Reshaping a nanobody against a Rickettsia DeoR-like helix-turn-helix domain protein

The starting design is a nanobody that rests its CDR1 and CDR2 loops, with some framework, against loops and helices of a DeoR-like helix-turn-helix domain protein from Rickettsia. Every structure and outcome here comes from computation, not measurement.

Target: MSRAERINALIVKWQIKVGSNRSNSVDQEIIKNLAVTPFCTINNISKKFSVAFTTAQRAINKLEKLGIILQTSTGKRDKIYCATDILKILEEPTRITENLNS

Starting nanobody: QVQLQESGGGLVQAGGSLRLSCAASGGSGIVWLMAWFRQAPGKAREFAAGIYVPLQTTDYEDSVKGRFTISRDNAKNTMYLQMNSLKPEDTAVYYCAATQRRRSKVVRSASEYDYWGKGTQVTVSS

In silico complex, binder last:
């Protein structure tokens, strides 16, 4: 399978894991966005999806608890999270064309 | 600025155990690597163990492999070094180090790390 197909499979798996009972759930939107960039912050999610900071925070906390993302920063503010499984696919030894520094 | 504070050092008998902690705070941006270095009297600062934070993959200097375990509690911004089966040759000042420069694996050179703690003394008696 291509890298794109493998990433899409992860997205589908995670969307099932968080549940789809609410079609406009912030959880679902964050997961889709991880395919574009595997790093996120609460503030960027709040801005991108036009939701309150506390709504974005609750969604991020849920995804962290489910093991979909993990914190890669050290401050108490401006926490940065990474979708480890997506980053792993992007950093495979034969793939050097993508730069994850944004 | 990322700030690092070590704790958990002390005096221990050979064969004993210690757990070092490195509390991280401040700064903004991704921390790509964190590591423990050690410096014995009269010697250069040397890599002991490191973690590539986004994938949580680890690397160990050969003389500590199997005895030391590095880990990170991401929610508490704290890195640990569990040191078991300690030997007198493990006696050193242990330093926590971190970098925000993009990397894809642990690097062992001290010059690749931008932020350093003040160190904690570990002394292993015979």
């Amino acid at each position: 399978m291509s890298r794109a197909e493998r990433i899409n499979a992860l997205i589908v798996k995670w969307q099932i894991k968080v549940g789809s009972n609410r079609s406009n759930s912030v959880d679902q939107e964050i997961i889709k966005n991880l395919a574009v960039t595997p790093f996120c912050t609460i503030n960027n999610i709040s801005k991108k999806f036009s939701v309150a900071f506390t709504t974005a925070q609750r969604a991020i906390n849920k995804l962290e608890k489910l093991g979909i993302i993990l914190q890669t920063s050290t401050g108490k503010r401006d926490k940065i999270y990474c979708a480890t499984d997506i980053l792993k696919i992007l950093e495979e030894p034969t793939r050097i064309t993508e730069n994850l520094n944004s | 600025q990322v700030q690092l504070q070590e704790s958990g050092g002390g005096l221990v008998q050979a064969g004993g155990s210690l757990r070092l902690s490195c509390a991280a705070s401040g700064g903004s941006g991704i921390v790509w690597l964190m590591a423990w270095f050690r410096q014995a009297p009269g010697k250069a600062r040397e890599f002991a163990a490191g973690i590539y934070v986004p994938l949580q993959t680890t690397d160990y200097e050969d003389s500590v492999k199997g005895r030391f375990t590095i880990s990170r509690d991401n929610a508490k911004n704290t890195m640990y070094l569990q040191m078991n089966s300690l030997k007198p040759e493990d006696t050193a000042v242990y330093y926590c180090a971190a970098t925000q420069r993009r990397r894809s694996k642990v690097v062992r050179s001290a010059s690749e790390y931008d932020y350093w703690g003040k160190g904690t003394q570990v002394t292993v008696s015979s």

Numbering is sequential along each chain, not an antibody scheme, and residues belong to the nanobody unless marked as the target's. CDR1 lies against target F39, T72, T74 and I80, while CDR2 reaches target L70, T72, T84, L87 and K88. R102 in CDR3 forms a salt bridge with target E91. Each variant is built on and compared with the reference, the best design so far.

Does G29Y/P54S/L55Q improve binding? G29 grazes target T72, S73 and I80. P54 rests on target T72 and L87 and hydrogen-bonds through its backbone to target T84, while L55 lies against target T84, L87 and K88.

Prediction: No, it makes binding far worse, and no reliable pose emerges. Polar replacements may suit the patch around target L87 poorly, though the bulky tyrosine could also be responsible.

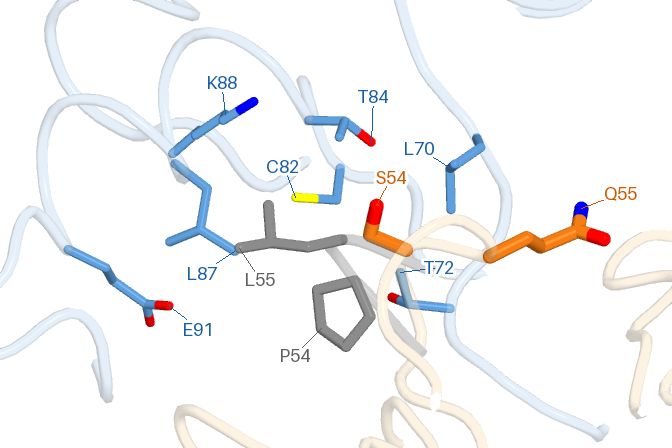
P54S and L55Q on the reference pose near target T72, T84, L87 and K88, with old side chains gray, new ones orange and target residues blue. These views use one predicted model apiece and draw its polar contacts as dashes; the text counts only contacts that most of the models share.

Can Q56G/E112D out-bind the reference? Q56 leans on target L70, while E112 in CDR3 has no lasting contact.

Prediction: No, it falls short, with an uncertain pose. Glycine leaves no side chain to cover target L70, a plausible cost, but neither mutation is tested alone.

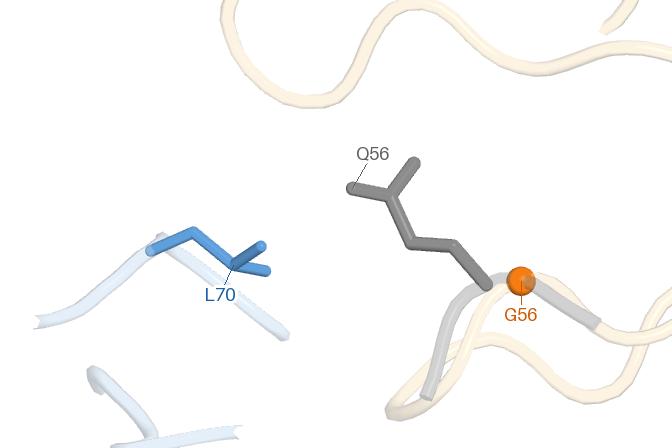
Q56G beside target L70.

Does G27F gain or lose affinity? G27, in CDR1, only brushes target G75.

Prediction: It gains affinity and becomes the reference. The pose shifts: F27 forms a backbone hydrogen bond with target K76 and P54 reaches target F39, while the bonds from G26 to target T74 and V31 to target T72 disappear. The benefit seems to come from repositioning, since the ring itself finds no packing partner.

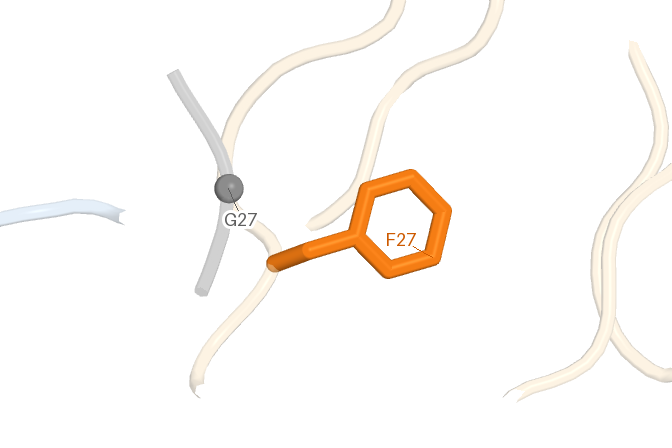
G27F, with no target residue close enough to draw.

How does Y52N/S104L change affinity? Y52 in CDR2 hydrogen-bonds to target E91, and both it and S104 in CDR3 lie against that glutamate.

Prediction: It probably leaves affinity about unchanged, so the reference stays. N52 loses steady contact, while L104 still touches target E91. In a shifted pose, V31 regains its bond to target T72 and F27 loses its bond to target K76, so gains and losses may cancel.

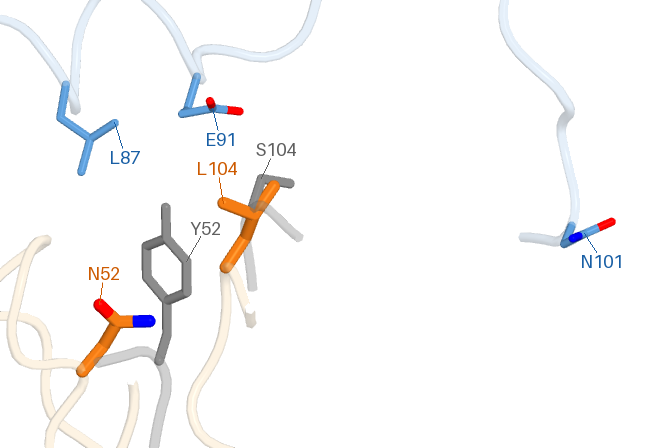
Y52N and S104L near target L87, E91 and N101.

Consider P54G, at a proline now nestled against target F39 and L87. Does it raise, lower or preserve binding?

Prediction: It lowers binding sharply, leaving no dependable pose. Proline supplies a nonpolar ring and stiffens CDR2, and losing both probably unsettles this greasy patch.

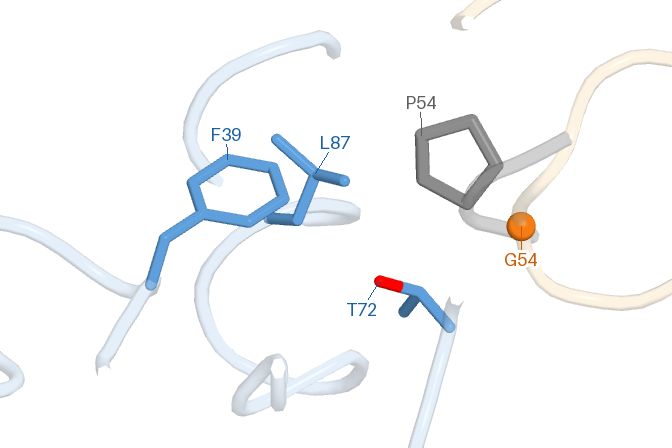
P54G on the reference pose near target F39, T72 and L87.

Does S104T, at the serine touching target E91, improve binding?

Prediction: No, it is roughly neutral and is not kept. Threonine makes the same contact, suggesting that the extra methyl group adds little.

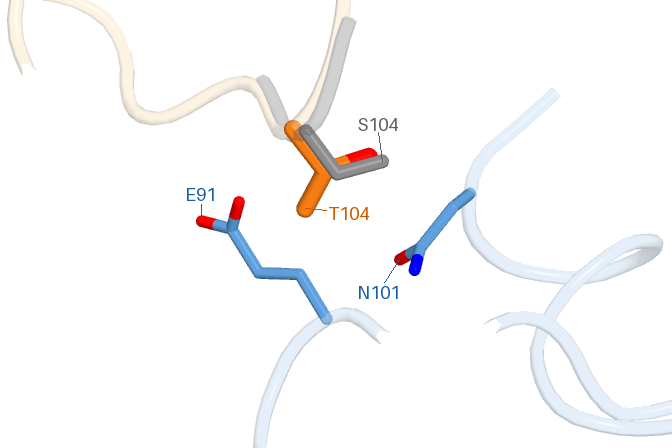
S104T near target E91 and N101.

Can Y52N/Q100T/S104T out-bind the reference? Y52 and S104 both meet target E91, while Q100 in CDR3 has no persistent contact.

Prediction: Yes, it can, and all three mutations carry forward. N52 and T100 make no steady contact, and T104 stays against target E91. The pose shifts so that the G26 and F27 backbones hydrogen-bond to target T74, giving up the bond to target K76. Closer seating of CDR1 may help, but no single mutation can be credited.

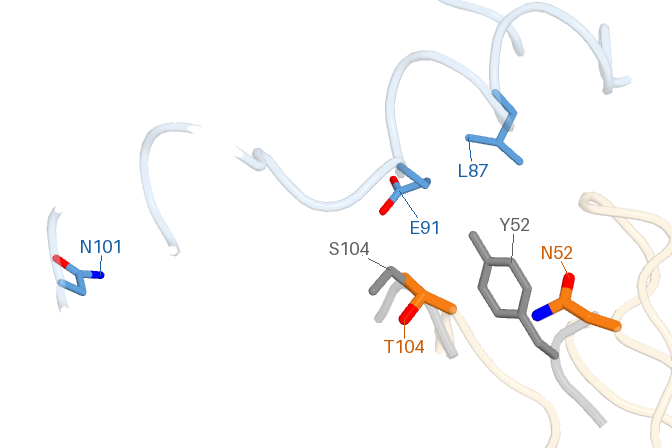
Y52N and S104T near target L87, E91 and N101.

Does G29L/I30F/L55E gain or lose affinity? G29 skims target T72, S73 and I80, I30 sits on target F39 and I80, and L55 on target L87 and K88.

Prediction: It loses a great deal of affinity, and the pose cannot be trusted. Larger side chains may crowd CDR1, and glutamate may suit target L87 poorly despite the neighboring lysine.

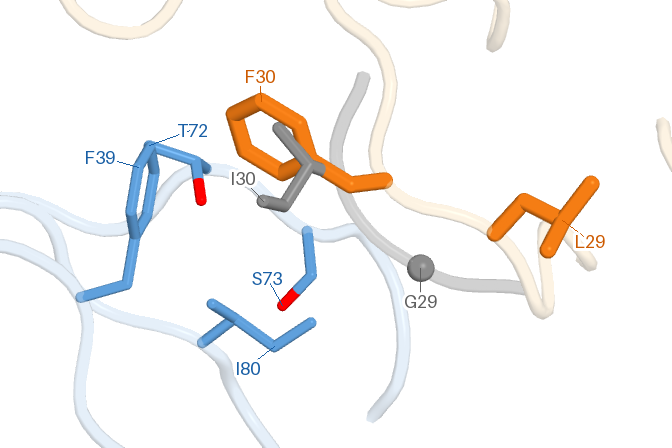
G29L and I30F on the reference pose near target F39, T72, S73 and I80.

How does F27G/G29S change affinity? F27 lies on target T74 and bonds to it through the backbone, while G29 lightly touches target T72, S73 and I80.

Prediction: It probably raises affinity, and this becomes the reference. G27 and S29 only graze the target, but A24 now packs against target T74 and G26 adds a backbone hydrogen bond with target G75. The loop may settle better this way, though the effects of removing the ring and adding serine cannot be separated.

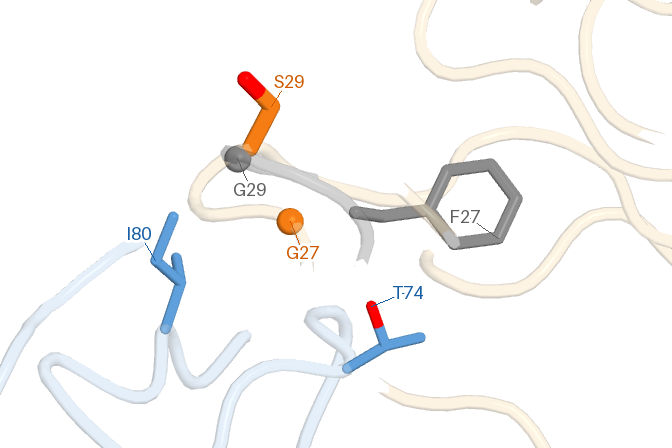
F27G and G29S near target T74 and I80.

Consider G26Q/S28Y/L55F. G26 bonds through its backbone to target T74 and G75, S28 brushes target I80, and L55 rests on target L87 and K88. Is binding raised, lowered or preserved?

Prediction: It is greatly lowered, with no credible pose. All three side chains grow, so crowding is plausible, although its location is unclear.

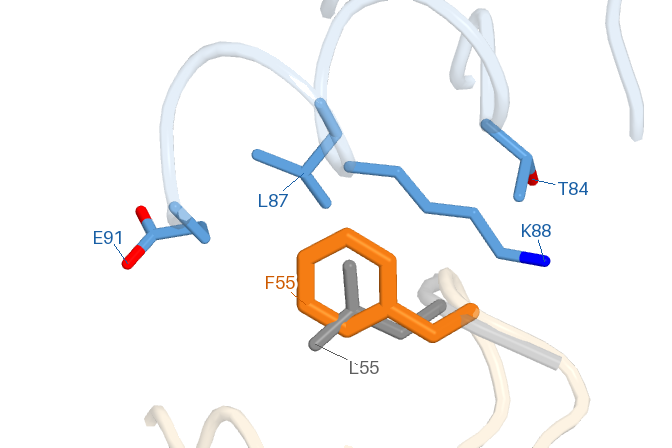
L55F on the reference pose near target T84, L87, K88 and E91.

Does I30L, at the isoleucine covering target F39 and I80, improve binding?

Prediction: No, it makes binding much worse. Leucine keeps both partners, but CDR1 rearranges: S29 bonds to target T74 and S28 meets target D78, while A24 leaves target T74 and G26 loses its bond to target G75. Isoleucine's branch near the backbone may hold the loop in a shape that leucine cannot.

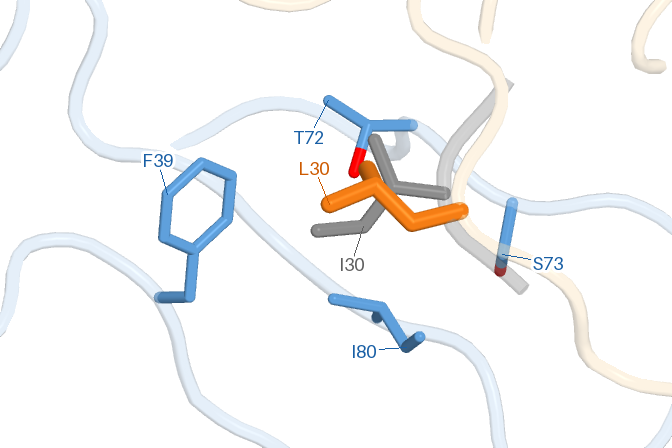
I30L near target F39, T72, S73 and I80.

Can P54I/Q56R out-bind the reference? P54 now fits against target F39, T72 and C82, with a backbone bond to target T84. Q56 touches target L70 and T84.

Prediction: No, it falls far short, and no convincing pose is found. Isoleucine is nonpolar but lacks proline's constraint, which may matter here, and arginine's length and charge could also interfere.

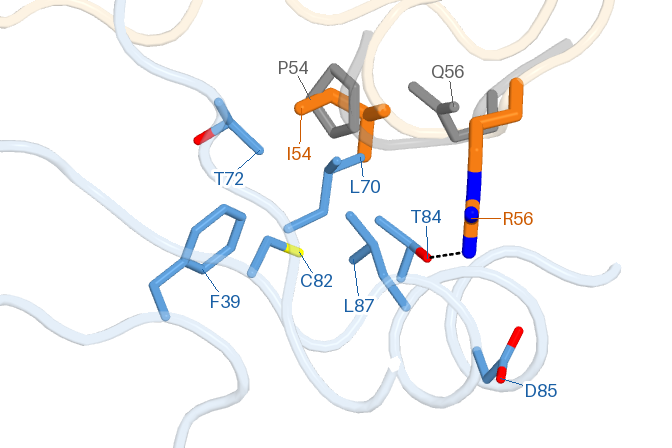
P54I and Q56R near target F39, L70, T72, C82, T84 and L87.

Does G26M gain or lose affinity? The G26 backbone hydrogen-bonds to target T74 and G75.

Prediction: It loses affinity by a wide margin. Methionine keeps the bond to target T74 and packs against it, but the bond to target G75 is gone. Glycine probably permits a backbone shape that added packing cannot make up for.

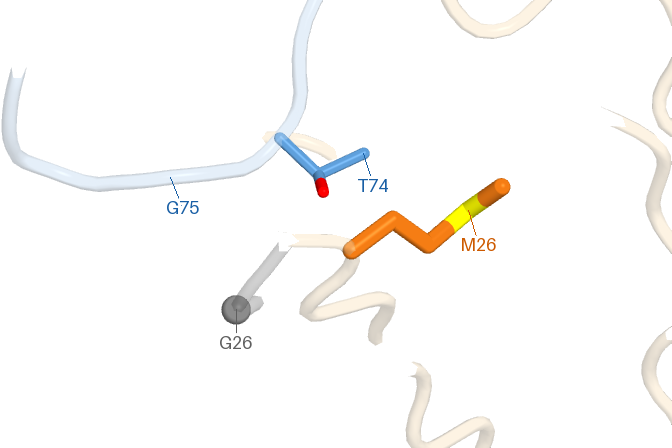
G26M beside target T74 and G75.

How does I30L/W32F change affinity? I30 contacts target F39 and I80, and W32 spans target F39 and L87.

Prediction: It probably lowers affinity steeply, and the pose becomes unreliable. I30L is already costly alone, so the smaller ring's own effect is unknown.

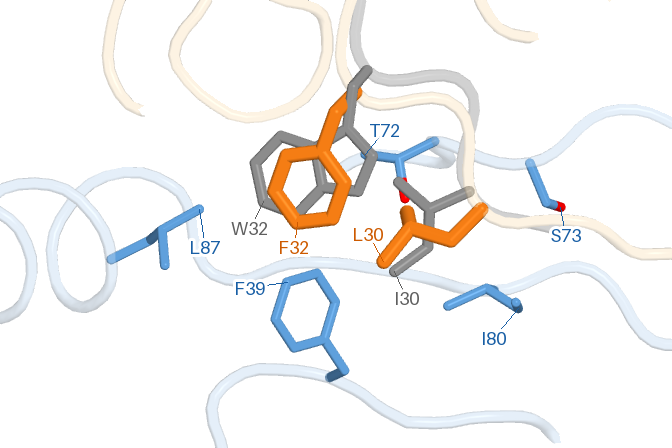
I30L and W32F near target F39, I80 and L87.

Consider G26H/G27Y/W32V. G26 bonds to target T74 and G75, G27 grazes them, and W32 lies on target F39 and L87. Does it raise, lower or preserve binding?

Prediction: It lowers binding severely, with no trustworthy pose. Losing G26 is a likely contributor, and valine would cover less nonpolar surface than tryptophan. An aromatic residue at 27 is not necessarily harmful, given G27F earlier.

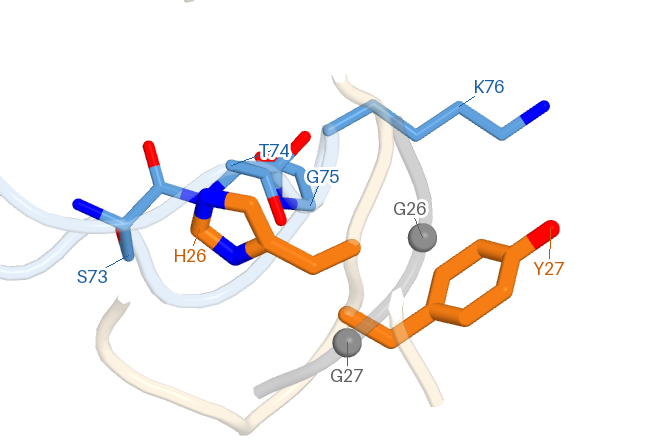
G26H and G27Y on the reference pose near target S73, T74, G75 and K76.

Does V31I/Q56G improve binding? V31 pairs backbones with target T72 and touches target T74, while Q56 rests on target L70 and T84.

Prediction: No, it makes binding far worse. I31 keeps valine's contacts, whereas G56 holds none steadily. That points toward Q56G, which also appears in an earlier setback, although the larger isoleucine may contribute.

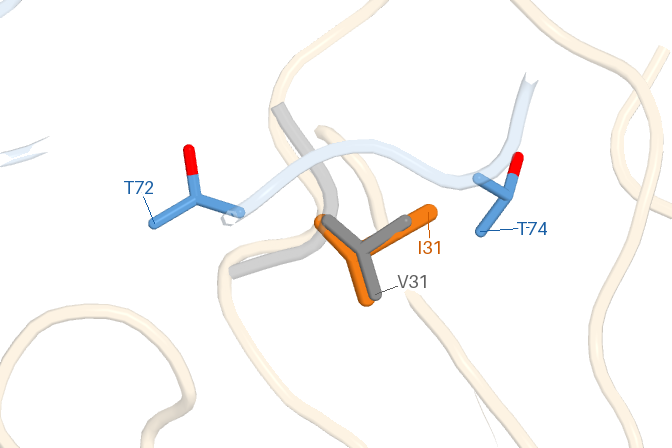
V31I beside target T72 and T74.

Can G26R/L55V/T104E out-bind the reference? G26 bonds to target T74 and G75, L55 meets target L87 and K88, and T104 just reaches target E91.

Prediction: No, it falls far short, without a reliable pose. Besides the lost glycine, valine shortens the reach toward target L87 and glutamate may repel target E91; any of these could matter.

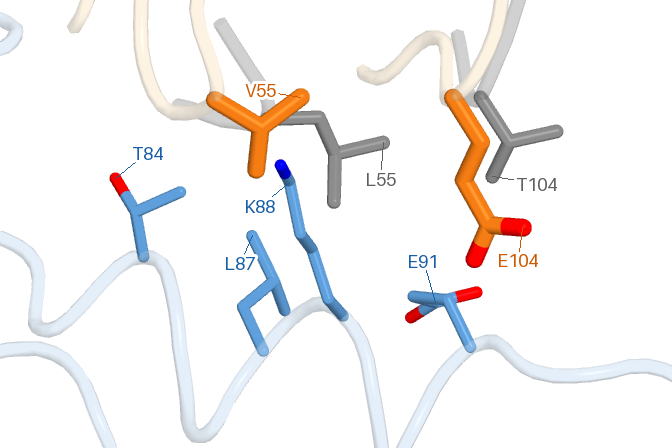
L55V and T104E on the reference pose near target T84, L87, K88 and E91.

Does I30E/V31A/R102V gain or lose affinity? I30 sits on target F39 and I80, V31 meets target T72 and T74, and R102 pairs with target E91.

Prediction: It loses affinity heavily, and no dependable pose remains. The variant puts charge against a nonpolar patch, trims a packing side chain and removes the salt bridge's positive partner, so the cause may be shared.

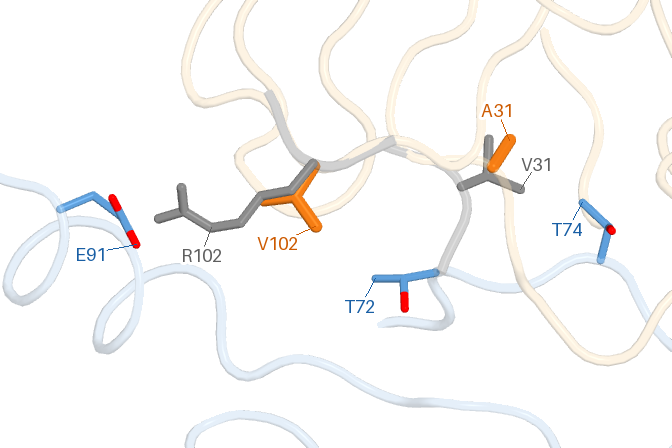
V31A and R102V on the reference pose near target T72, T74 and E91.

The best design overall carries G29S/Y52N/Q100T/S104T, with position 27 back to glycine. It is predicted to bind far better than the start, with a confidently modelled interface.

Final nanobody: QVQLQESGGGLVQAGGSLRLSCAASGGSSIVWLMAWFRQAPGKAREFAAGINVPLQTTDYEDSVKGRFTISRDNAKNTMYLQMNSLKPEDTAVYYCAATTRRRTKVVRSASEYDYWGKGTQVTVSS

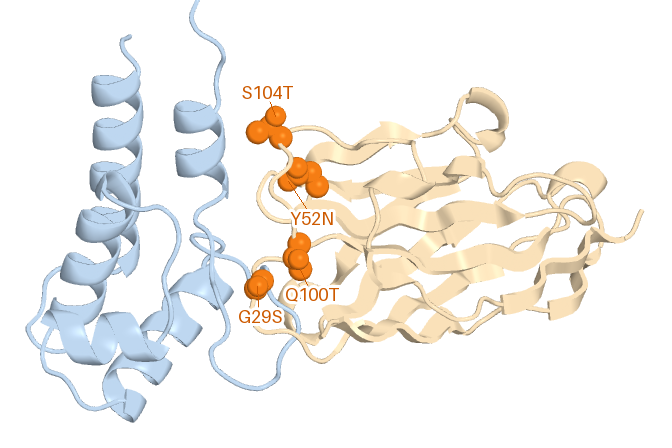
The final complex, with the target pale blue, the nanobody pale orange and side chains that differ from the start as orange spheres.

What does this target want? The predictions favor a CDR1 whose backbone fits the target's T72 to G75 stretch, with glycine at 26 and V31 supplying hydrogen bonds, and A24 and N77 resting on target T74. Against the nonpolar surface around target F39, I80 and L87, they favor isoleucine at 30 and proline at 54. The modelled interface also uses the broad ring of W32, nonpolar L55, Q56 against target L70 and T84, and positively charged R102 opposite target E91, though none of these is changed alone.

The predicted gains come from the margins, apparently by adjusting how the loops sit, and positions 27, 52 and 104 tolerate different side chains. The predictions argue against bulk at 26, loss of the proline at 54, and charge on the nonpolar patch, and they warn that even a swap as mild as I30L can be costly.